Engineer: The target is a GSKIP domain-containing protein from Symbiodiniaceae, possibly just one domain of it: MLEPRPLAEDLYHYKEHYQDMFHELEIIRAVPGEPTAHFRLVSRLPSRRTVEVLLSESAFHVQKDSQEESTLRDAKFESFEQLLSSLDGAEVFGTRLCDLVSQRLREDAGDAKSEADDADL

The starting nanobody, numbered sequentially along its chain: EVQLVESGGGLVQPGGSLRLSCAASGRTSSSTDMAWFRQAPGQEREFVAGILGSVNLPLYADSVRGRFTNSRDNSKNTLYLQMNSLRAEDTAVYYCAAPPGPFLLDFLLLKGEAYWGQGTLVTVSS

Analyst: All structures and binding effects here are predictions, as none of these nanobodies has been made or measured.

Engineer: What happens with the nanobody swaps S54->H in CDR2 and F103->I in CDR3?

Analyst: Predicted binding is much weaker, so the starting design remains the current lead. Its F103 ring rests against target D10, H13, Y14 and Y18, whereas isoleucine reaches only H13. Binder H54 still touches target Q82, but trades a backbone hydrogen bond there for a hydrogen bond to target S79. Losing a broad ring from an aromatic patch is a plausible cause, though either swap could contribute.

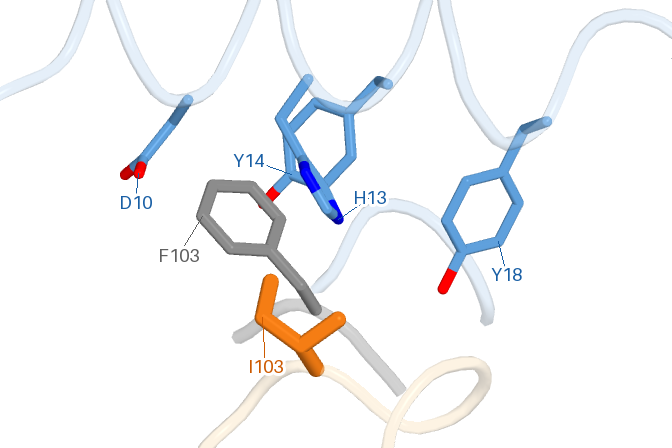
F103->I beside target D10, H13, Y14 and Y18, with the old side chain gray, the new one orange and target residues blue. Here and below, any dashes link polar atoms that lie close in one sampled model; some don't hold up in repeat predictions, and the text doesn't count them.

Engineer: How about V55->I in CDR2 with P102->G in CDR3?

Analyst: The pair is computed to be favorable and becomes the current lead. Binder V55 lay against target E81, Q82 and F93, while I55 keeps only Q82. Binder P102 grazed target D10, Y14, Y18 and E81, and glycine makes no lasting contact. Hydrogen bonds also disappear, from the binder's L104 backbone to target Y18 and E81, and from binder D106 to target H13. These losses don't explain the gain. Glycine may let the loop settle more comfortably, but that is conjecture.

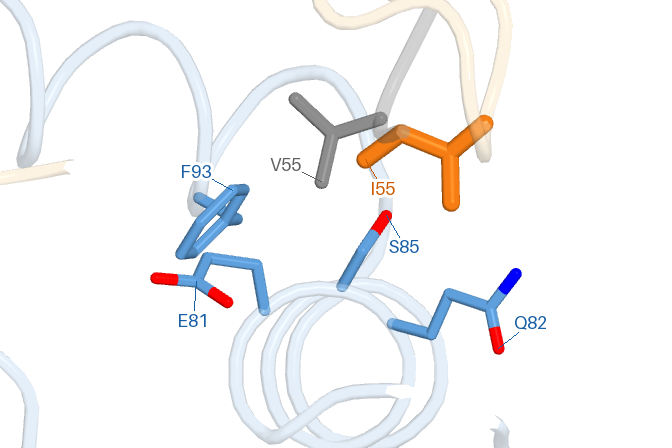
V55->I with target E81, Q82, S85 and F93.

Engineer: What do L110->G and G112->A do, both in CDR3?

Analyst: The modelled interaction gets far weaker, and neither is kept. Binder L110 leans on the target's L105, a hydrophobic contact that glycine has no side chain to make. Binder position 112 has no persistent contact as glycine or alanine, although a methyl group there could restrict the loop's shape.

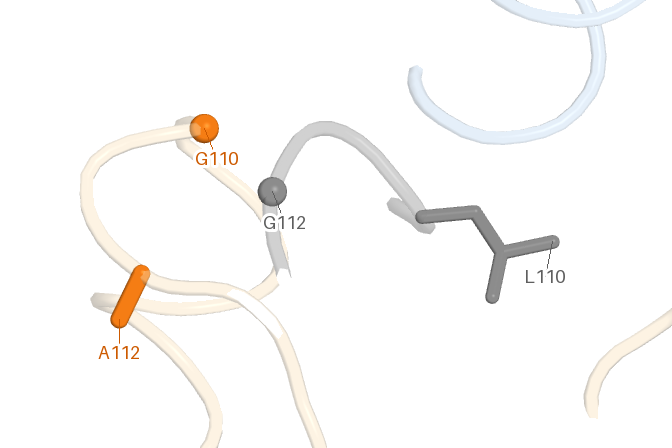
L110->G and G112->A, with the old binder laid onto the new pose and no target residue close enough to draw.

Engineer: And L110->G paired with S29->F in CDR1?

Analyst: That scores below the current lead and is dropped. Binder G110 again gives up the target's L105, and binder I55 picks up target F93. Position 29 of the binder stays clear of the target with either side chain. Both trials containing G110 lose ground, which suggests the leucine is useful, though it never changes alone.

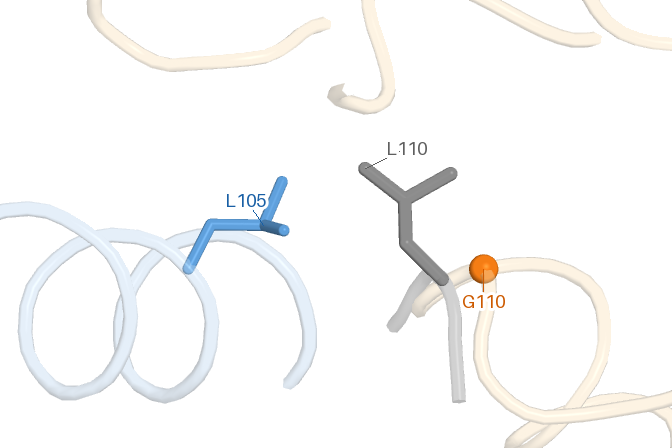
L110->G with the target's L105.

Engineer: Suppose S29->F comes with P99->K in CDR3.

Analyst: Predicted binding is stronger, so F29 and K99 join the current lead. Neither binder position touches the target consistently, before or after, so contacts offer no explanation. Replacing proline could free the base of CDR3, but the credit belongs to the pair.

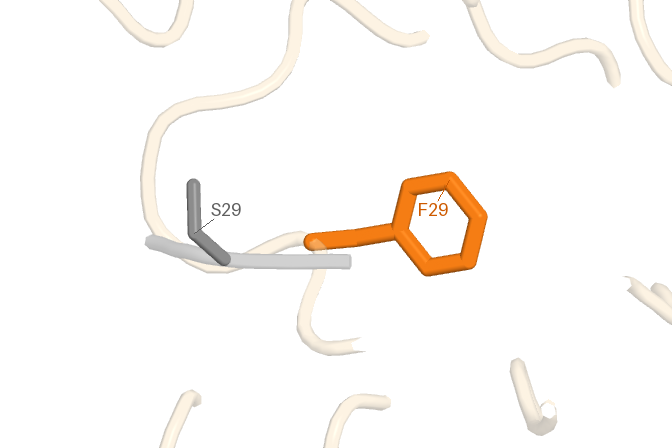
S29->F, with the old binder laid onto the new pose and no target residue near enough to show.

Engineer: What about F103->A and K111->R in CDR3?

Analyst: This trial is computed to be strongly unfavorable, leaving the current lead unchanged. Binder F103 covers target D10, H13 and Y14, but alanine only brushes H13. Binder K111 was in light contact with target D108, while arginine sits near target R104, where the positive charges may repel. The contacts of binder E44 with target A109 and binder L110 with target L105 also vanish. Both the uncovered patch and the charge could be costly.

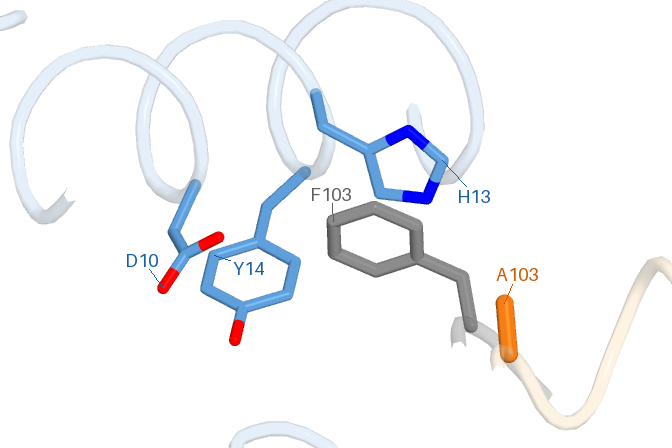
F103->A with target D10, H13 and Y14.

Engineer: How do the CDR3 neighbors F103->L and L104->K fare?

Analyst: They score far below the current lead and are set aside. Leucine at binder 103 just skims target Y14, so hydrophobicity alone seems a poor substitute for the ring. Binder L104 sat against target E81. Lysine might be expected to pair with that acid, yet it only grazes E81 and S79. Elsewhere, binder L105 loses target L100, and binder K111 ends up near the like-charged target R104.

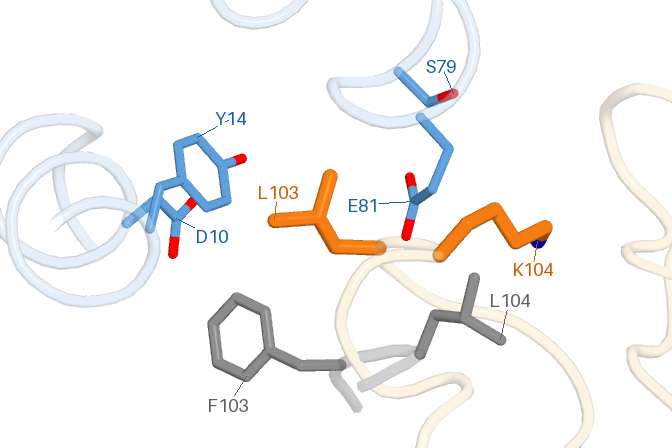
F103->L and L104->K with target D10, Y14, S79 and E81, the old binder laid onto the new pose.

Engineer: What comes of P100->V and L104->V, also in CDR3?

Analyst: The modelled interaction gets stronger, and both swaps enter the current lead. Binder V104 keeps the contact with target E81 that leucine made, using a smaller side chain. Binder position 100 has no regular contact either way. With no new contact to account for the gain, a better loop shape is a possibility, since valine branches close to the backbone and proline's constraint is gone.

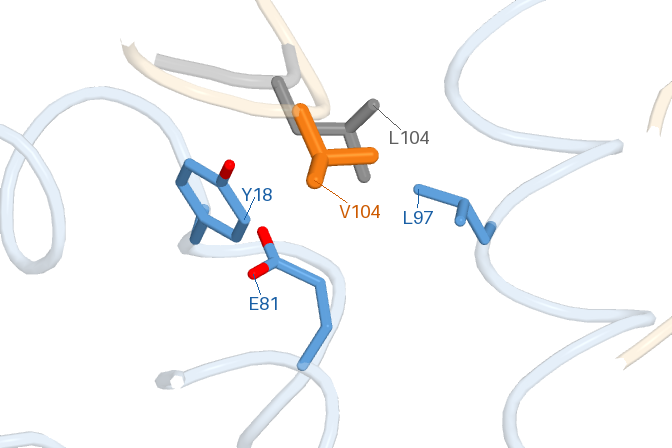
L104->V with target Y18, E81 and L97.

Engineer: What is the effect of L108->P with L110->I in that loop?

Analyst: Predicted binding is far weaker, and both leucines stay. Binder L108 lies on target L97 and V101, a hydrophobic stretch of helix. Proline loses both contacts and may distort the binder's backbone. Binder I110, though as large as leucine, fails to hold target L105. Target V101 also loses binder L109, while gaining binder L105. The loop's leucines appear to work as a fitted group.

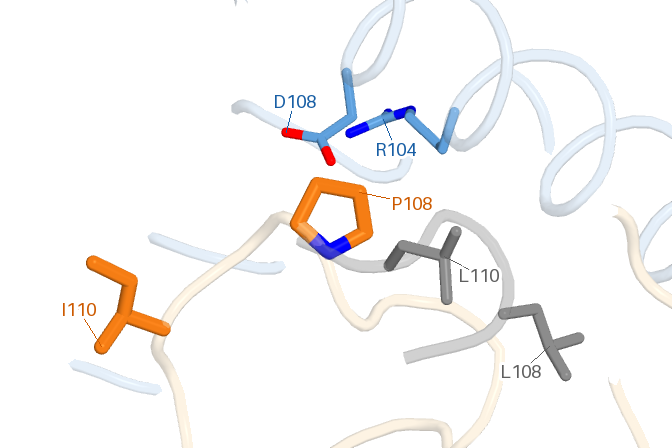
L108->P and L110->I with target R104 and D108, the old binder laid onto the new pose.

Engineer: And L57->I in CDR2 alongside F103->V?

Analyst: The combination is computed to be very unfavorable, so it isn't carried forward. Binder L57 nestles against target A90 and F93, while isoleucine, branching earlier, only brushes S85 and F93. Binder V103 touches target H13, Y14 and Y18 but loses D10. A new backbone hydrogen bond from binder V104 to target E81 isn't enough to compensate. Both replacements probably fit their surfaces less well.

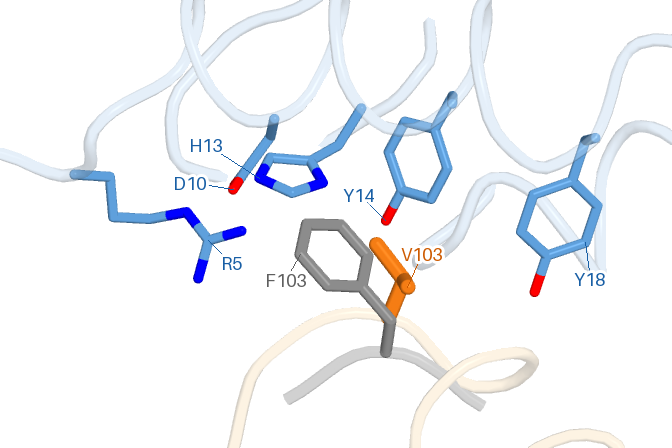
F103->V with target R5, D10, H13, Y14 and Y18.

Engineer: How does L57->P do with L109->Y in CDR3?

Analyst: It scores well below the current lead, a large drop, and neither swap is retained. Binder P57 keeps target A90 but loses F93. At binder 109, tyrosine retains target V101 and R104 and exchanges target L105 for L100. Binder F47, in the framework, also loses target V101, and binder L105 loses target H17. The bigger ring may displace its neighbors, or proline may reshape CDR2.

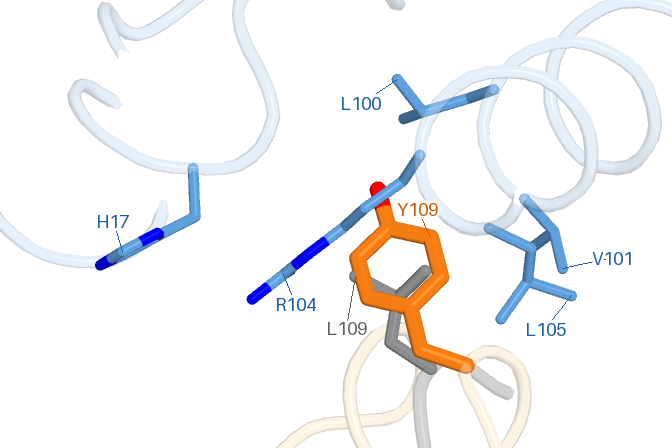
L109->Y with target H17, L100, V101, R104 and L105.

Engineer: What if F103->V is paired with K111->H?

Analyst: The modelled interaction gets much weaker, and the current lead stands. Binder V103 again reaches target H13, Y14 and Y18 without D10. In the current lead, binder K111 forms a salt bridge with target D108. Histidine, shorter and mostly uncharged, hardly reaches it. Binder L52 loses target F93 as well. Losing either the ring or the ion pair could explain the drop.

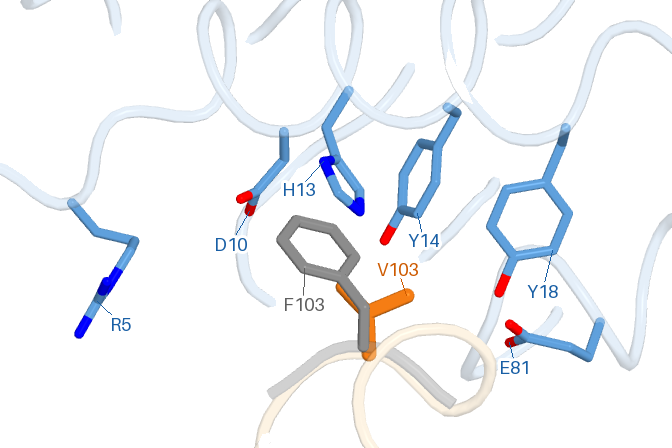
F103->V with target R5, D10, H13, Y14, Y18 and E81.

Engineer: What about L59->H in CDR2 and the binder's L105->W in CDR3?

Analyst: Predicted binding is weaker, so both are left out. Binder L105 contacts target H17, Y18 and L100, with a backbone hydrogen bond to Y18. Tryptophan keeps all that, extends to target M21, L97, V101 and R104, and hydrogen bonds to the H17 backbone. Binder H59 holds target G94 and C98 but loses L97. Nearby, binder L52 gains target L97, binder S54 gains hydrogen bonds to target S79 and Q82, and binder L57 loses target F93. More contact is no guarantee of improvement. A polar histidine on a hydrophobic surface may cancel a benefit, or tryptophan may itself be too bulky.

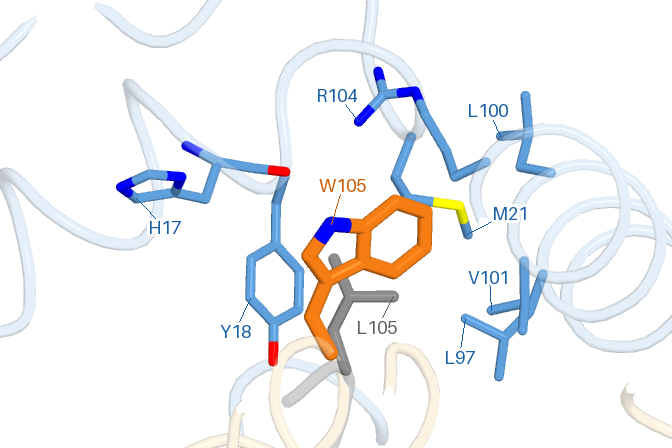
Binder L105->W with target H17, Y18, M21, L97, L100, V101 and R104.

Engineer: How do G102->P and V104->F turn out in CDR3?

Analyst: They are computed to be unfavorable, and the current lead holds. Restoring proline at binder 102 brings only a faint touch of target R5. Binder F104 leaves target E81 for L97, while binder S54 gains contact with target Q82. A stiffer loop or an oversized ring could be responsible.

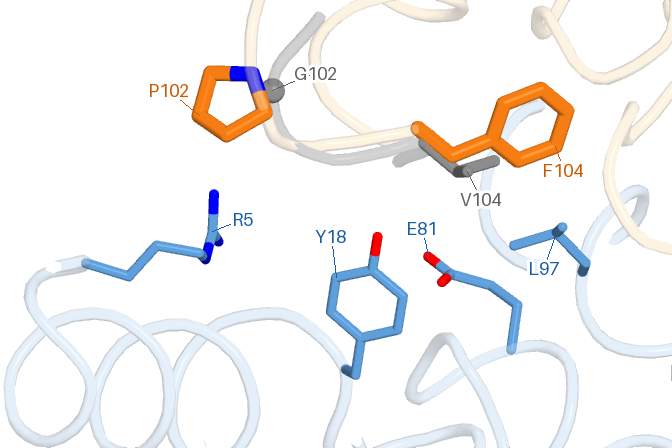
V104->F and G102->P with target R5, Y18, E81 and L97.

Engineer: And V100->R with V104->I in the same loop?

Analyst: That pair scores below the current lead and is not adopted. Binder I104 contacts target E81 just as valine does, binder R100 stays off the target like its predecessor, and binder I55 gains target F93. The contacts don't reveal why it falls behind.

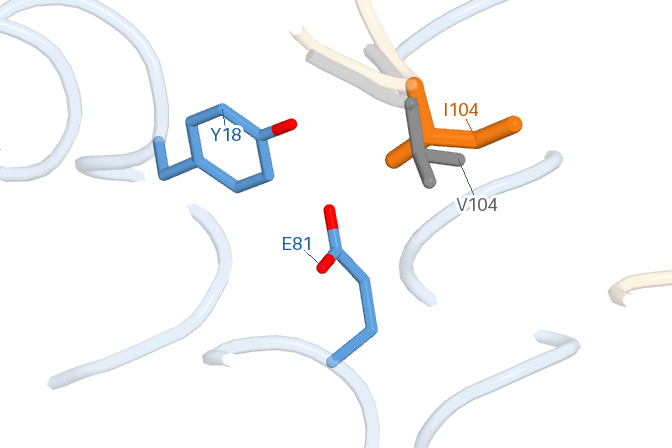
V104->I with target Y18 and E81.

Engineer: Which design comes out best overall?

Analyst: The one from trial 8, carrying S29->F, V55->I, P99->K, P100->V, P102->G and L104->V. Its predicted binding is much stronger than the start's, and its interface is modelled with confidence. Its sequence is: EVQLVESGGGLVQPGGSLRLSCAASGRTFSSTDMAWFRQAPGQEREFVAGILGSINLPLYADSVRGRFTNSRDNSKNTLYLQMNSLRAEDTAVYYCAAKVGGFVLDFLLLKGEAYWGQGTLVTVSS

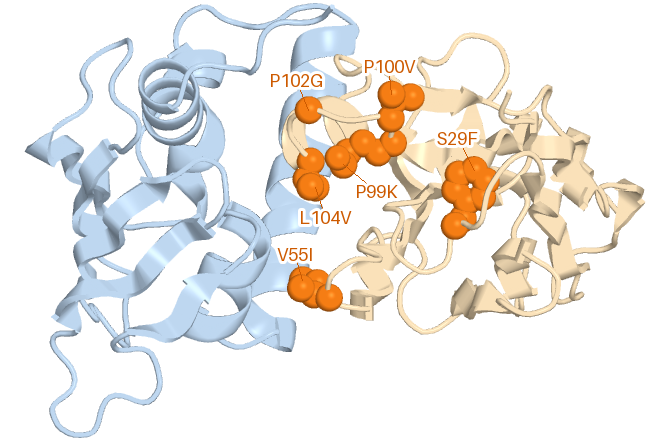
The whole final complex, with the target pale blue, the binder pale orange and side chains that differ from the start as orange spheres.

Engineer: What does this target want from a binder?

Analyst: The predictions favor a largely hydrophobic surface laid across its helices. In CDR3, that means an aromatic F103 over target D10, H13 and Y14, a compact V104 beside target E81, and binder L105 against target H17, Y18 and L100. Binder L108, L109 and L110 follow the helix bearing target L97, V101, R104 and L105, while binder K111 supplies a positive charge for target D108. In CDR2, binder L52, L57 and L59 cover target A90, F93, G94, L97 and C98, with I55 at target Q82. Framework F47 meets target C98 and V101, and framework E44 meets target A109.

The predictions also lean toward replacing the binder's prolines at 99, 100 and 102, perhaps for loop shape. They argue against small or aliphatic residues at binder 103, larger ones than valine at 104, glycine, proline or other replacements for the contacting leucines, and positive charge that strays toward target R104. Because every trial pairs its swaps, these preferences are inferences, best supported at binder 103, where every trial removing the ring is computed to be strongly unfavorable.